# Side-chain swaps in a minibinder against a PemK/MazF family toxin

The binder covers a surface where the target's N-terminal loop, an exposed strand and a pair of valines form a largely nonpolar patch bordered by acidic residues. The target is an archaeal PemK/MazF family toxin from a type II toxin-antitoxin system.

Target sequence: MADEPAFERGHVIWHDGLFKTTARPWFVLSDDGHPFHGEEYLVAGVTTTQRPDAIELSETGWVVGGLPEPSYVSPWFVTTLKHADIDQGIGMVTDDLSATVCETVRTYLS

Starting binder, 75 residues: MDEEFLRNLIRIAKRNGIKEATIRRIEGGYEVSIPITIKGLNFKKKVPASEEDFEKVYEAMKKELEKNGIKLVLR

The predicted pose of the binder on its target:
Amino acid sequence: MADEPAFERGHVIWHDGLFKTTARPWFVLSDDGHPFHGEEYLVAGVTTTQRPDAIELSETGWVVGGLPEPSYVSPWFVTTLKHADIDQGIGMVTDDLSATVCETVRTYLS
Amino acid sequence: MDEEFLRNLIRIAKRNGIKEATIRRIEGGYEVSIPITIKGLNFKKKVPASEEDFEKVYEAMKKELEKNGIKLVLR
Repeated sequence: MADEPAFERGHVIWHDGLFKTTARPWFVLSDDGHPFHGEEYLVAGVTTTQRPDAIELSETGWVVGGLPEPSYVSPWFVTTLKHADIDQGIGMVTDDLSATVCETVRTYLS
Repeated sequence: MDEEFLRNLIRIAKRNGIKEATIRRIEGGYEVSIPITIKGLNFKKKVPASEEDFEKVYEAMKKELEKNGIKLVLR
């Protein structure tokens, strides 16, 4: 039983990281198909560095919220985060942008 | 109306058992929301609109939300 709703695929969240030296936004890749949805999420890192194959979170790509600087999802930079360790919700992107991010991650796996 | 926002609002409301959305008039437009907060993130959006367009937006949104079992309340 959770006191708080789960994040969904397409949410962007903030995690301070250990000693705050790895603090960054993360893009939520997983949805309610995750066996521990609401407690844990598969996520991809977000940075302000534009790199080949990174996916821009353009100004028009946000449904709610946003980031103050141009930001990019690194679809090769995937990990798991616990809901309890997420410090702040930042926003949610469009379905099309989410699909692009998730499809790109998928291509690295098979 | 922002169809992408409305689609996401409906999906999130249904997943969380929420059956009511709020619309209120604000300076230069309107604000639509559902009572969801996740780690400080609220699900609401301010949309620019003229007063002339508000009634059309309200009726269209109300109709679409009611199809999905969600009541639109004017505040």

The binder meets this surface mainly with its first helix and the loop spanning Ile36 to Phe43. Each round makes swaps in the template, the best design so far, and is judged against it. All structures and binding effects described here are computed predictions, not laboratory measurements.

Round 1. Swapping arginine 11 to lysine, isoleucine 38 to proline and leucine 41 to isoleucine is expected to reduce affinity sharply. In the template, Arg11 on the helix pairs with target Glu8. In the loop, Ile38 lies against target Glu4, Pro5 and Phe7, and Leu41 covers the target strand from Gly89 to Gly91. Proline may distort the loop, but the variant cannot be placed reliably, leaving its contacts unknown.

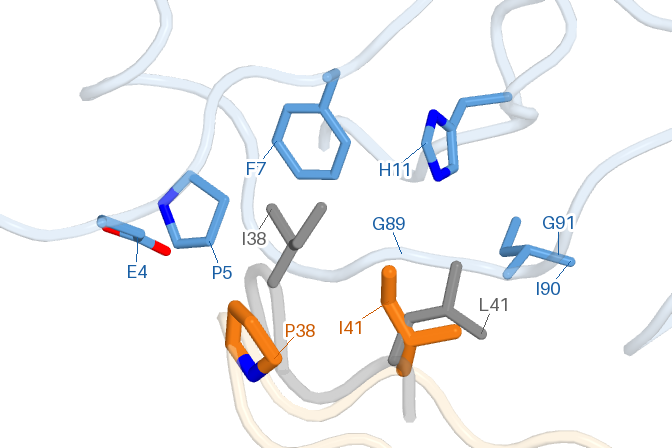
Leucine 41 to isoleucine and isoleucine 38 to proline, with old side chains gray, new ones orange, and target residues including Pro5, Phe7 and Ile90 blue. Throughout, dashed lines are the polar contacts of just the one model drawn; a bond that most other predictions lack is treated as absent in the text.

Round 2. Lower affinity is expected from glutamate 4 to arginine with leucine 41 to phenylalanine. Phe41 keeps the strand contacts and also reaches target His11 and Val64. On the helix, Arg4 removes a like-charge pairing with target Asp95 but forfeits the hydrogen bond to its backbone, and binder Asn8 leaves target Met92. These losses may outweigh the ring's added reach.

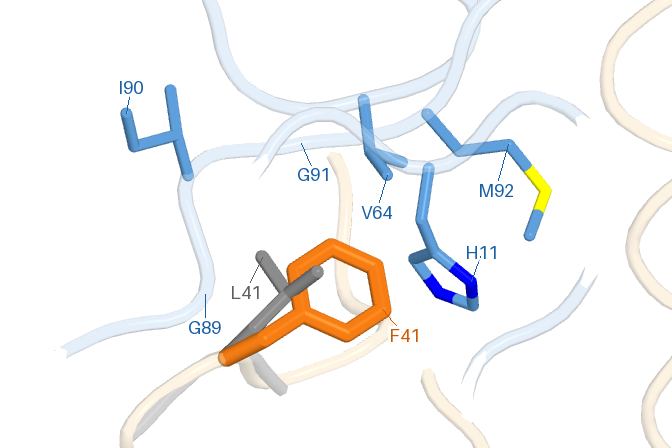
Leucine 41 to phenylalanine, beside target His11, Val64 and Gly89 to Met92.

Round 3. Phenylalanine 5 to valine and leucine 41 to valine are together expected to reduce affinity greatly. The template's Phe5 extends from the helix onto target Val63 and Val64. No dependable complex emerges, perhaps because the shorter side chains leave gaps over both these valines and the strand.

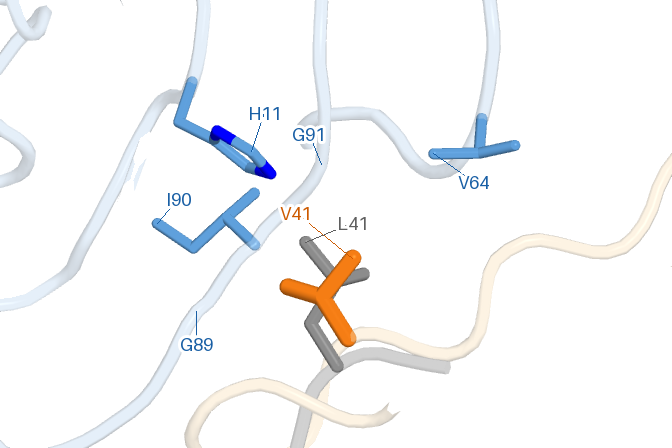
Leucine 41 to valine, over target Gly89, Ile90 and Gly91.

Round 4. With arginine 15 to tyrosine and leucine 41 to tyrosine, predicted affinity falls steeply. Tyrosine cannot replace the salt bridge from the helix's Arg15 to target Asp32, and at position 41 it might bury an unpaired hydroxyl. The binding mode is too uncertain to test either idea.

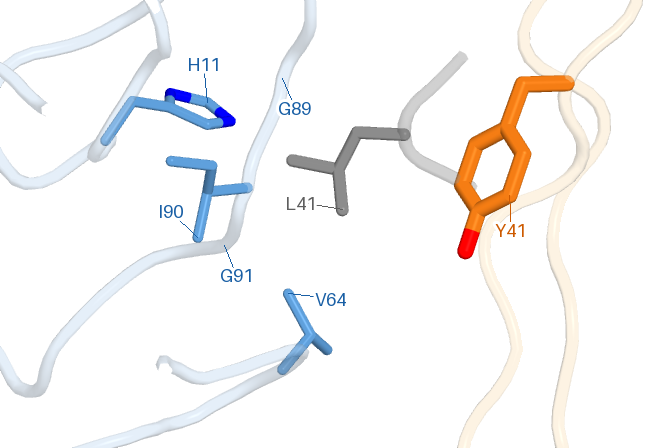
Leucine 41 to tyrosine, overlaid on the template's pose near target His11, Val64 and Ile90.

Round 5. Glutamate 4 to isoleucine plus lysine 39 to histidine is expected to reduce affinity severely. The template's Lys39 nestles among target Glu4, Phe7, His83, Ile86 and Gln88, hydrogen bonding to the backbones of His83 and Ile86. Histidine probably lacks that reach, and isoleucine has no side-chain group to bond with target Asp95. The variant's position is unresolved.

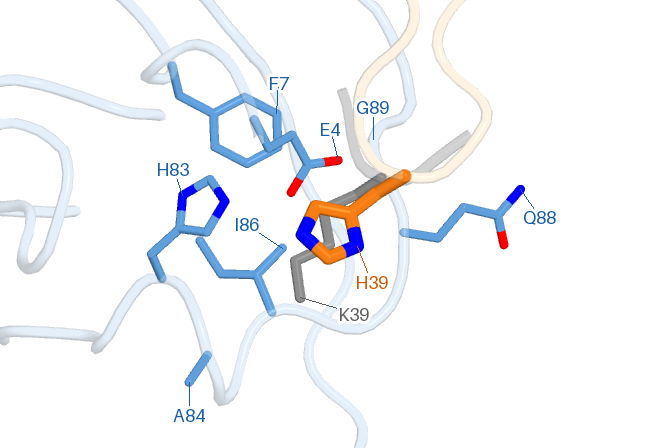
Lysine 39 to histidine, overlaid on the template's pose among target Phe7, His83 and Ile86.

Round 6. A large drop in affinity is expected from leucine 41 to threonine and lysine 45 to leucine. Lys45, on the binder's third strand, only grazes target Trp62 and Val63. A small polar residue replacing Leu41 over the target strand is thus the likelier cause, though no reliable structure confirms it.

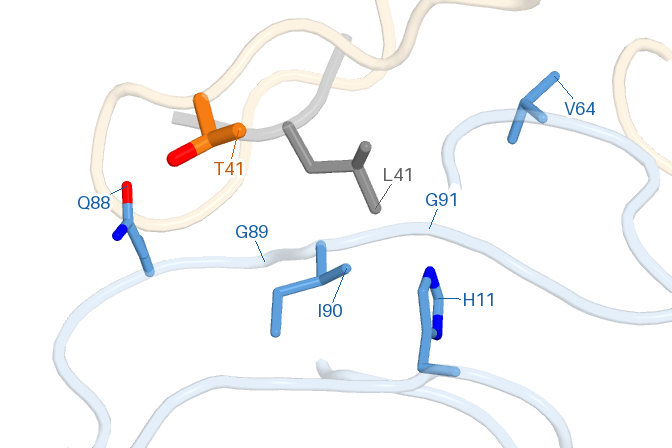
Leucine 41 to threonine, facing target Gln88 to Gly91.

Round 7. Arginine 7 to glutamate, arginine 15 to asparagine and isoleucine 38 to valine are expected to reduce affinity drastically. The helix gives up the charges that pair with target Asp95 and Asp32, and Glu7 may repel the former. Valine also offers less surface to the target's N-terminal loop. Where this variant would sit is unclear.

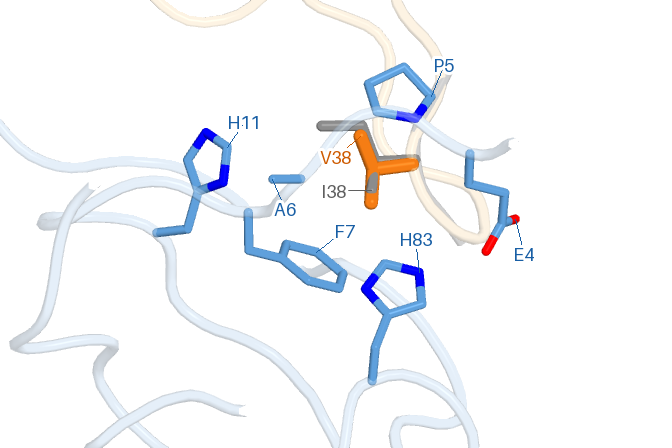
Isoleucine 38 to valine, alongside target Glu4 to Phe7.

Round 8. Predicted affinity is far lower after swapping lysine 39 to arginine and phenylalanine 43 to aspartate. Arginine keeps the charge, but its broad tip may fit poorly by target His83 and Ile86. Aspartate puts a charge where the loop's Phe43 meets nonpolar target Val64. Either could explain why no convincing complex forms.

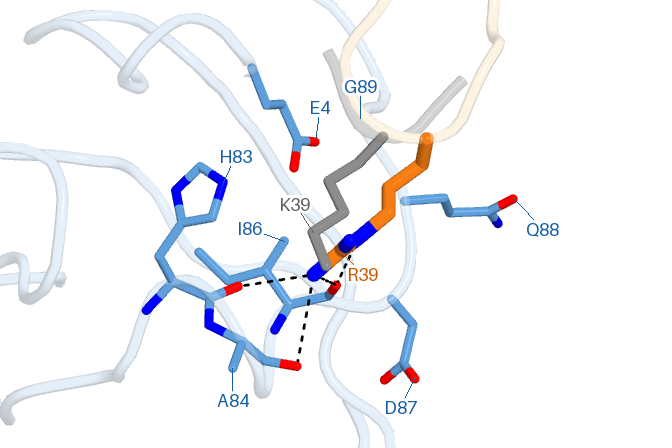
Lysine 39 to arginine, near target His83, Ile86 and Gln88.

Round 9. Combining phenylalanine 5 to histidine, phenylalanine 43 to isoleucine and lysine 44 to glutamine is expected to reduce affinity greatly. Both template phenylalanines rest on target Val64, which Lys44 merely brushes from the third strand. The new contacts are uncertain, but a more polar ring and a smaller side chain plausibly cover this spot less well.

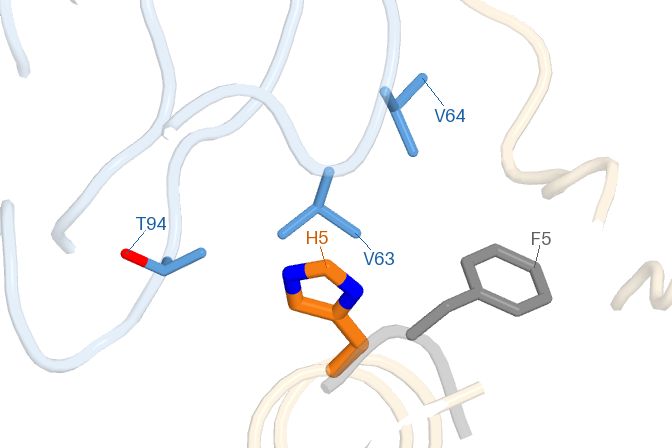
Phenylalanine 5 to histidine, with target Val63, Val64 and Thr94.

Round 10. Asparagine 8 to methionine, arginine 15 to asparagine and lysine 39 to tryptophan bring a heavy loss of predicted affinity. The swaps alter the helix's contact with target Met92, remove the charge facing target Asp32, and replace slender Lys39 with a bulky ring. Crowding in the loop is plausible, although the variant has no trustworthy placement.

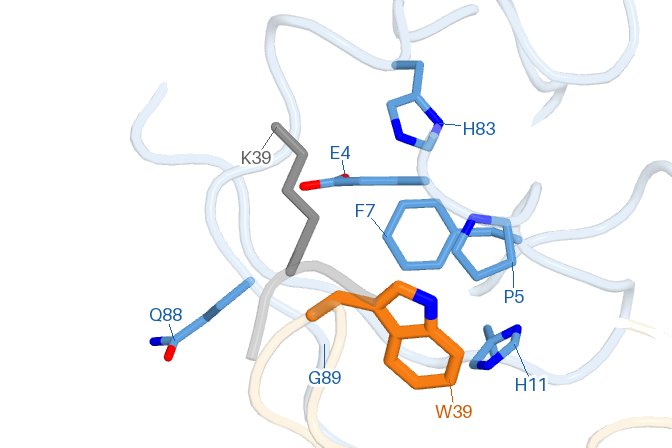
Lysine 39 to tryptophan, near target Phe7, His83 and Gln88.

Round 11. Arginine 15 to lysine with lysine 39 to methionine is expected to reduce affinity sharply. Position 15 stays positive, whereas methionine mimics lysine's shape without the amino group that can bond to the backbones of target His83 and Ile86. That loss is the likelier cause, though the bound arrangement is undetermined.

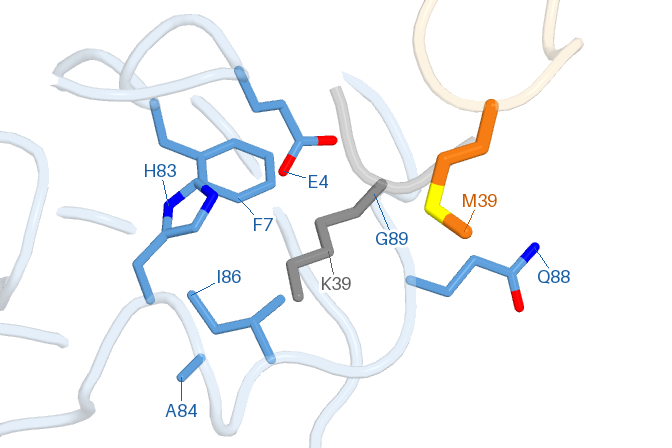
Lysine 39 to methionine, overlaid on the template's pose beside target His83 and Ile86.

Round 12. Arginine 15 to lysine with lysine 71 to glutamate is expected to enhance affinity. Lys15 keeps the salt bridge to target Asp32 and adds one to target Glu8, while position 71, on the fourth strand, has no lasting target contact before or after. The added bridge may help, though neither swap is tested alone. The result also points to Met39 as the liability in round 11. Both swaps enter the template.

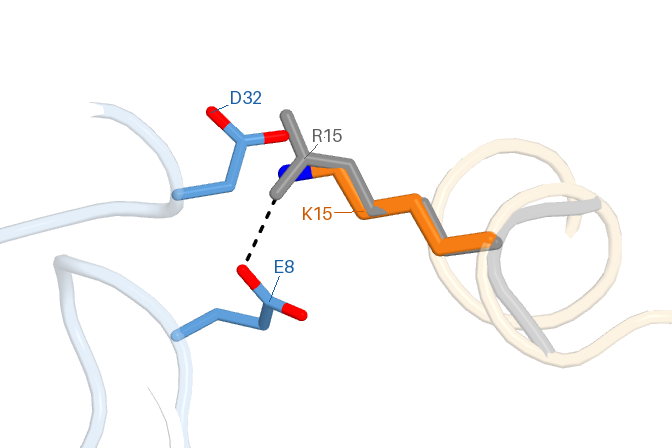
Arginine 15 to lysine, with target Glu8 and Asp32.

Round 13. Higher affinity is expected from isoleucine 12 to alanine and leucine 41 to phenylalanine. Shortening helix residue 12 removes its contact with target Met92. Phe41 now touches that methionine along with target His11, Val64, Gly89 and Gly91, but no longer Ile90. Binder Phe43 shifts from target Val64 to Met92, and Arg11 gains a salt bridge to target Asp95. Alanine may make room for the rings, and unlike in round 2, binder Glu4 is intact. This design becomes the template.

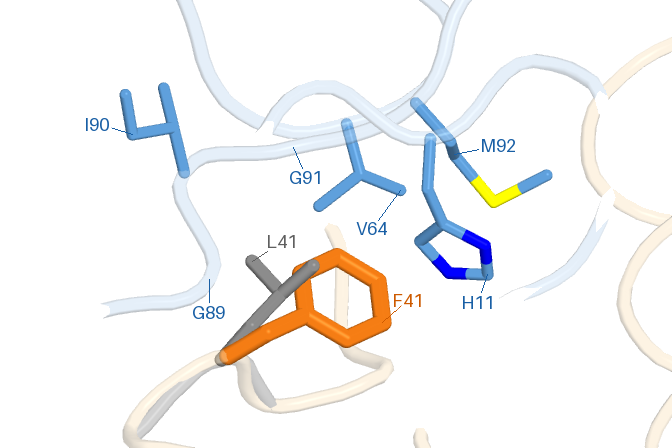
Leucine 41 to phenylalanine, among target His11, Val64, Gly91 and Met92.

Round 14. Swapping asparagine 8 to serine and lysine 15 to arginine is expected to reduce affinity. Ser8 still touches target Met92, and Arg15 keeps the bridges to target Glu8 and Asp32, so these contacts do not explain the decline. Binder Glu4 now approaches target Asp96, which may add repulsion.

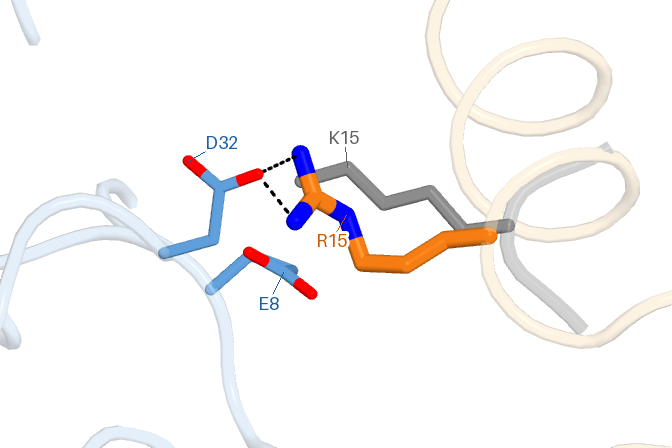
Lysine 15 to arginine, with target Glu8 and Asp32.

Round 15. A steep fall in affinity is predicted for glutamate 4 to asparagine and arginine 7 to phenylalanine. Both template residues hold target Asp95, Glu4 by a hydrogen bond to its backbone and Arg7 by a salt bridge. The variant finds no clear binding mode, which, as in round 7, may reflect the loss of that bridge.

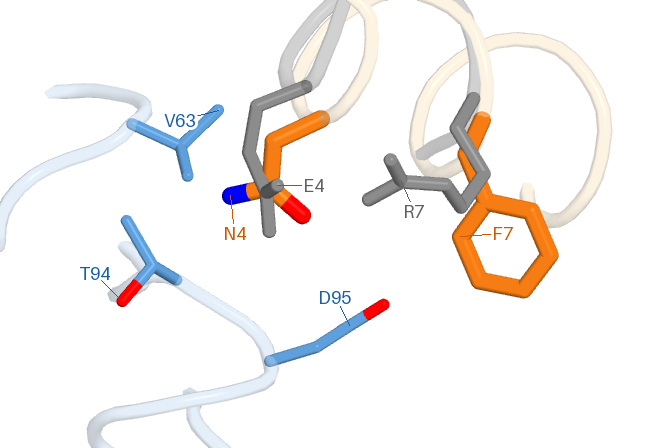
Glutamate 4 to asparagine and arginine 7 to phenylalanine, overlaid on the template's pose near target Val63, Thr94 and Asp95.

Round 16. Threonine 22 to valine, asparagine 42 to glutamate and phenylalanine 43 to tyrosine are expected to enhance affinity. Tyr43 rests on target Met92 as phenylalanine does, loop residue 42 still only skims target Val64, and residue 22, on the first strand, has no stable target contact. Binder Glu4 newly touches target Val63, but the contacts otherwise offer little explanation. All three swaps are kept.

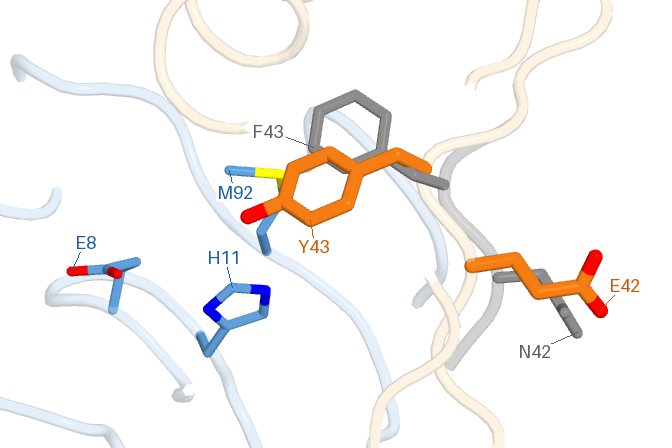
Phenylalanine 43 to tyrosine and asparagine 42 to glutamate, with target Glu8, His11 and Met92.

The round 16 design is the best overall, with predicted affinity far above that of the start. It carries Ala12, Lys15, Val22, Phe41, Glu42, Tyr43 and Glu71.

Final sequence: MDEEFLRNLIRAAKKNGIKEAVIRRIEGGYEVSIPITIKGFEYKKKVPASEEDFEKVYEAMKKELEKNGIELVLR

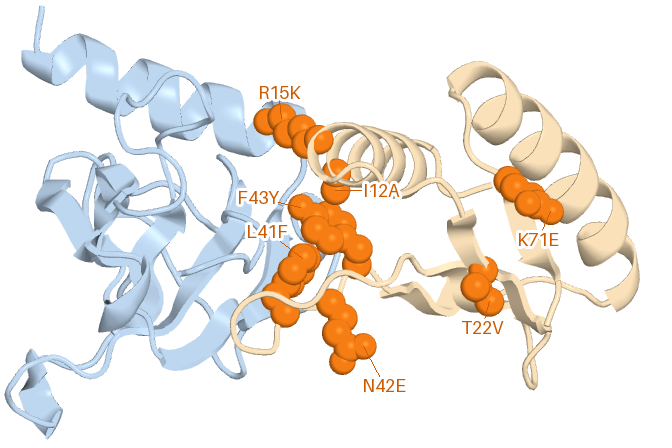
The final complex, with the target pale blue, the binder pale orange, and side chains that differ from the start as orange spheres.

Because every round combines swaps, preferences at single positions are inferences. In the binder's loop, the predictions favor Lys39 for bonding to the target backbone, Ile38 against the target's N-terminal loop, and an aromatic ring at 43. Over the target strand they favor Phe41 when accompanied by Ala12. On the helix they favor Phe5 against the target valines, Glu4 at the backbone of target Asp95, and positive charges at 7, 11 and 15 facing the acidic border, preferably lysine at 15. They disfavor designs that replace Lys39, remove the positive charge at 7 or 15, or put isoleucine, valine, threonine or tyrosine at 41.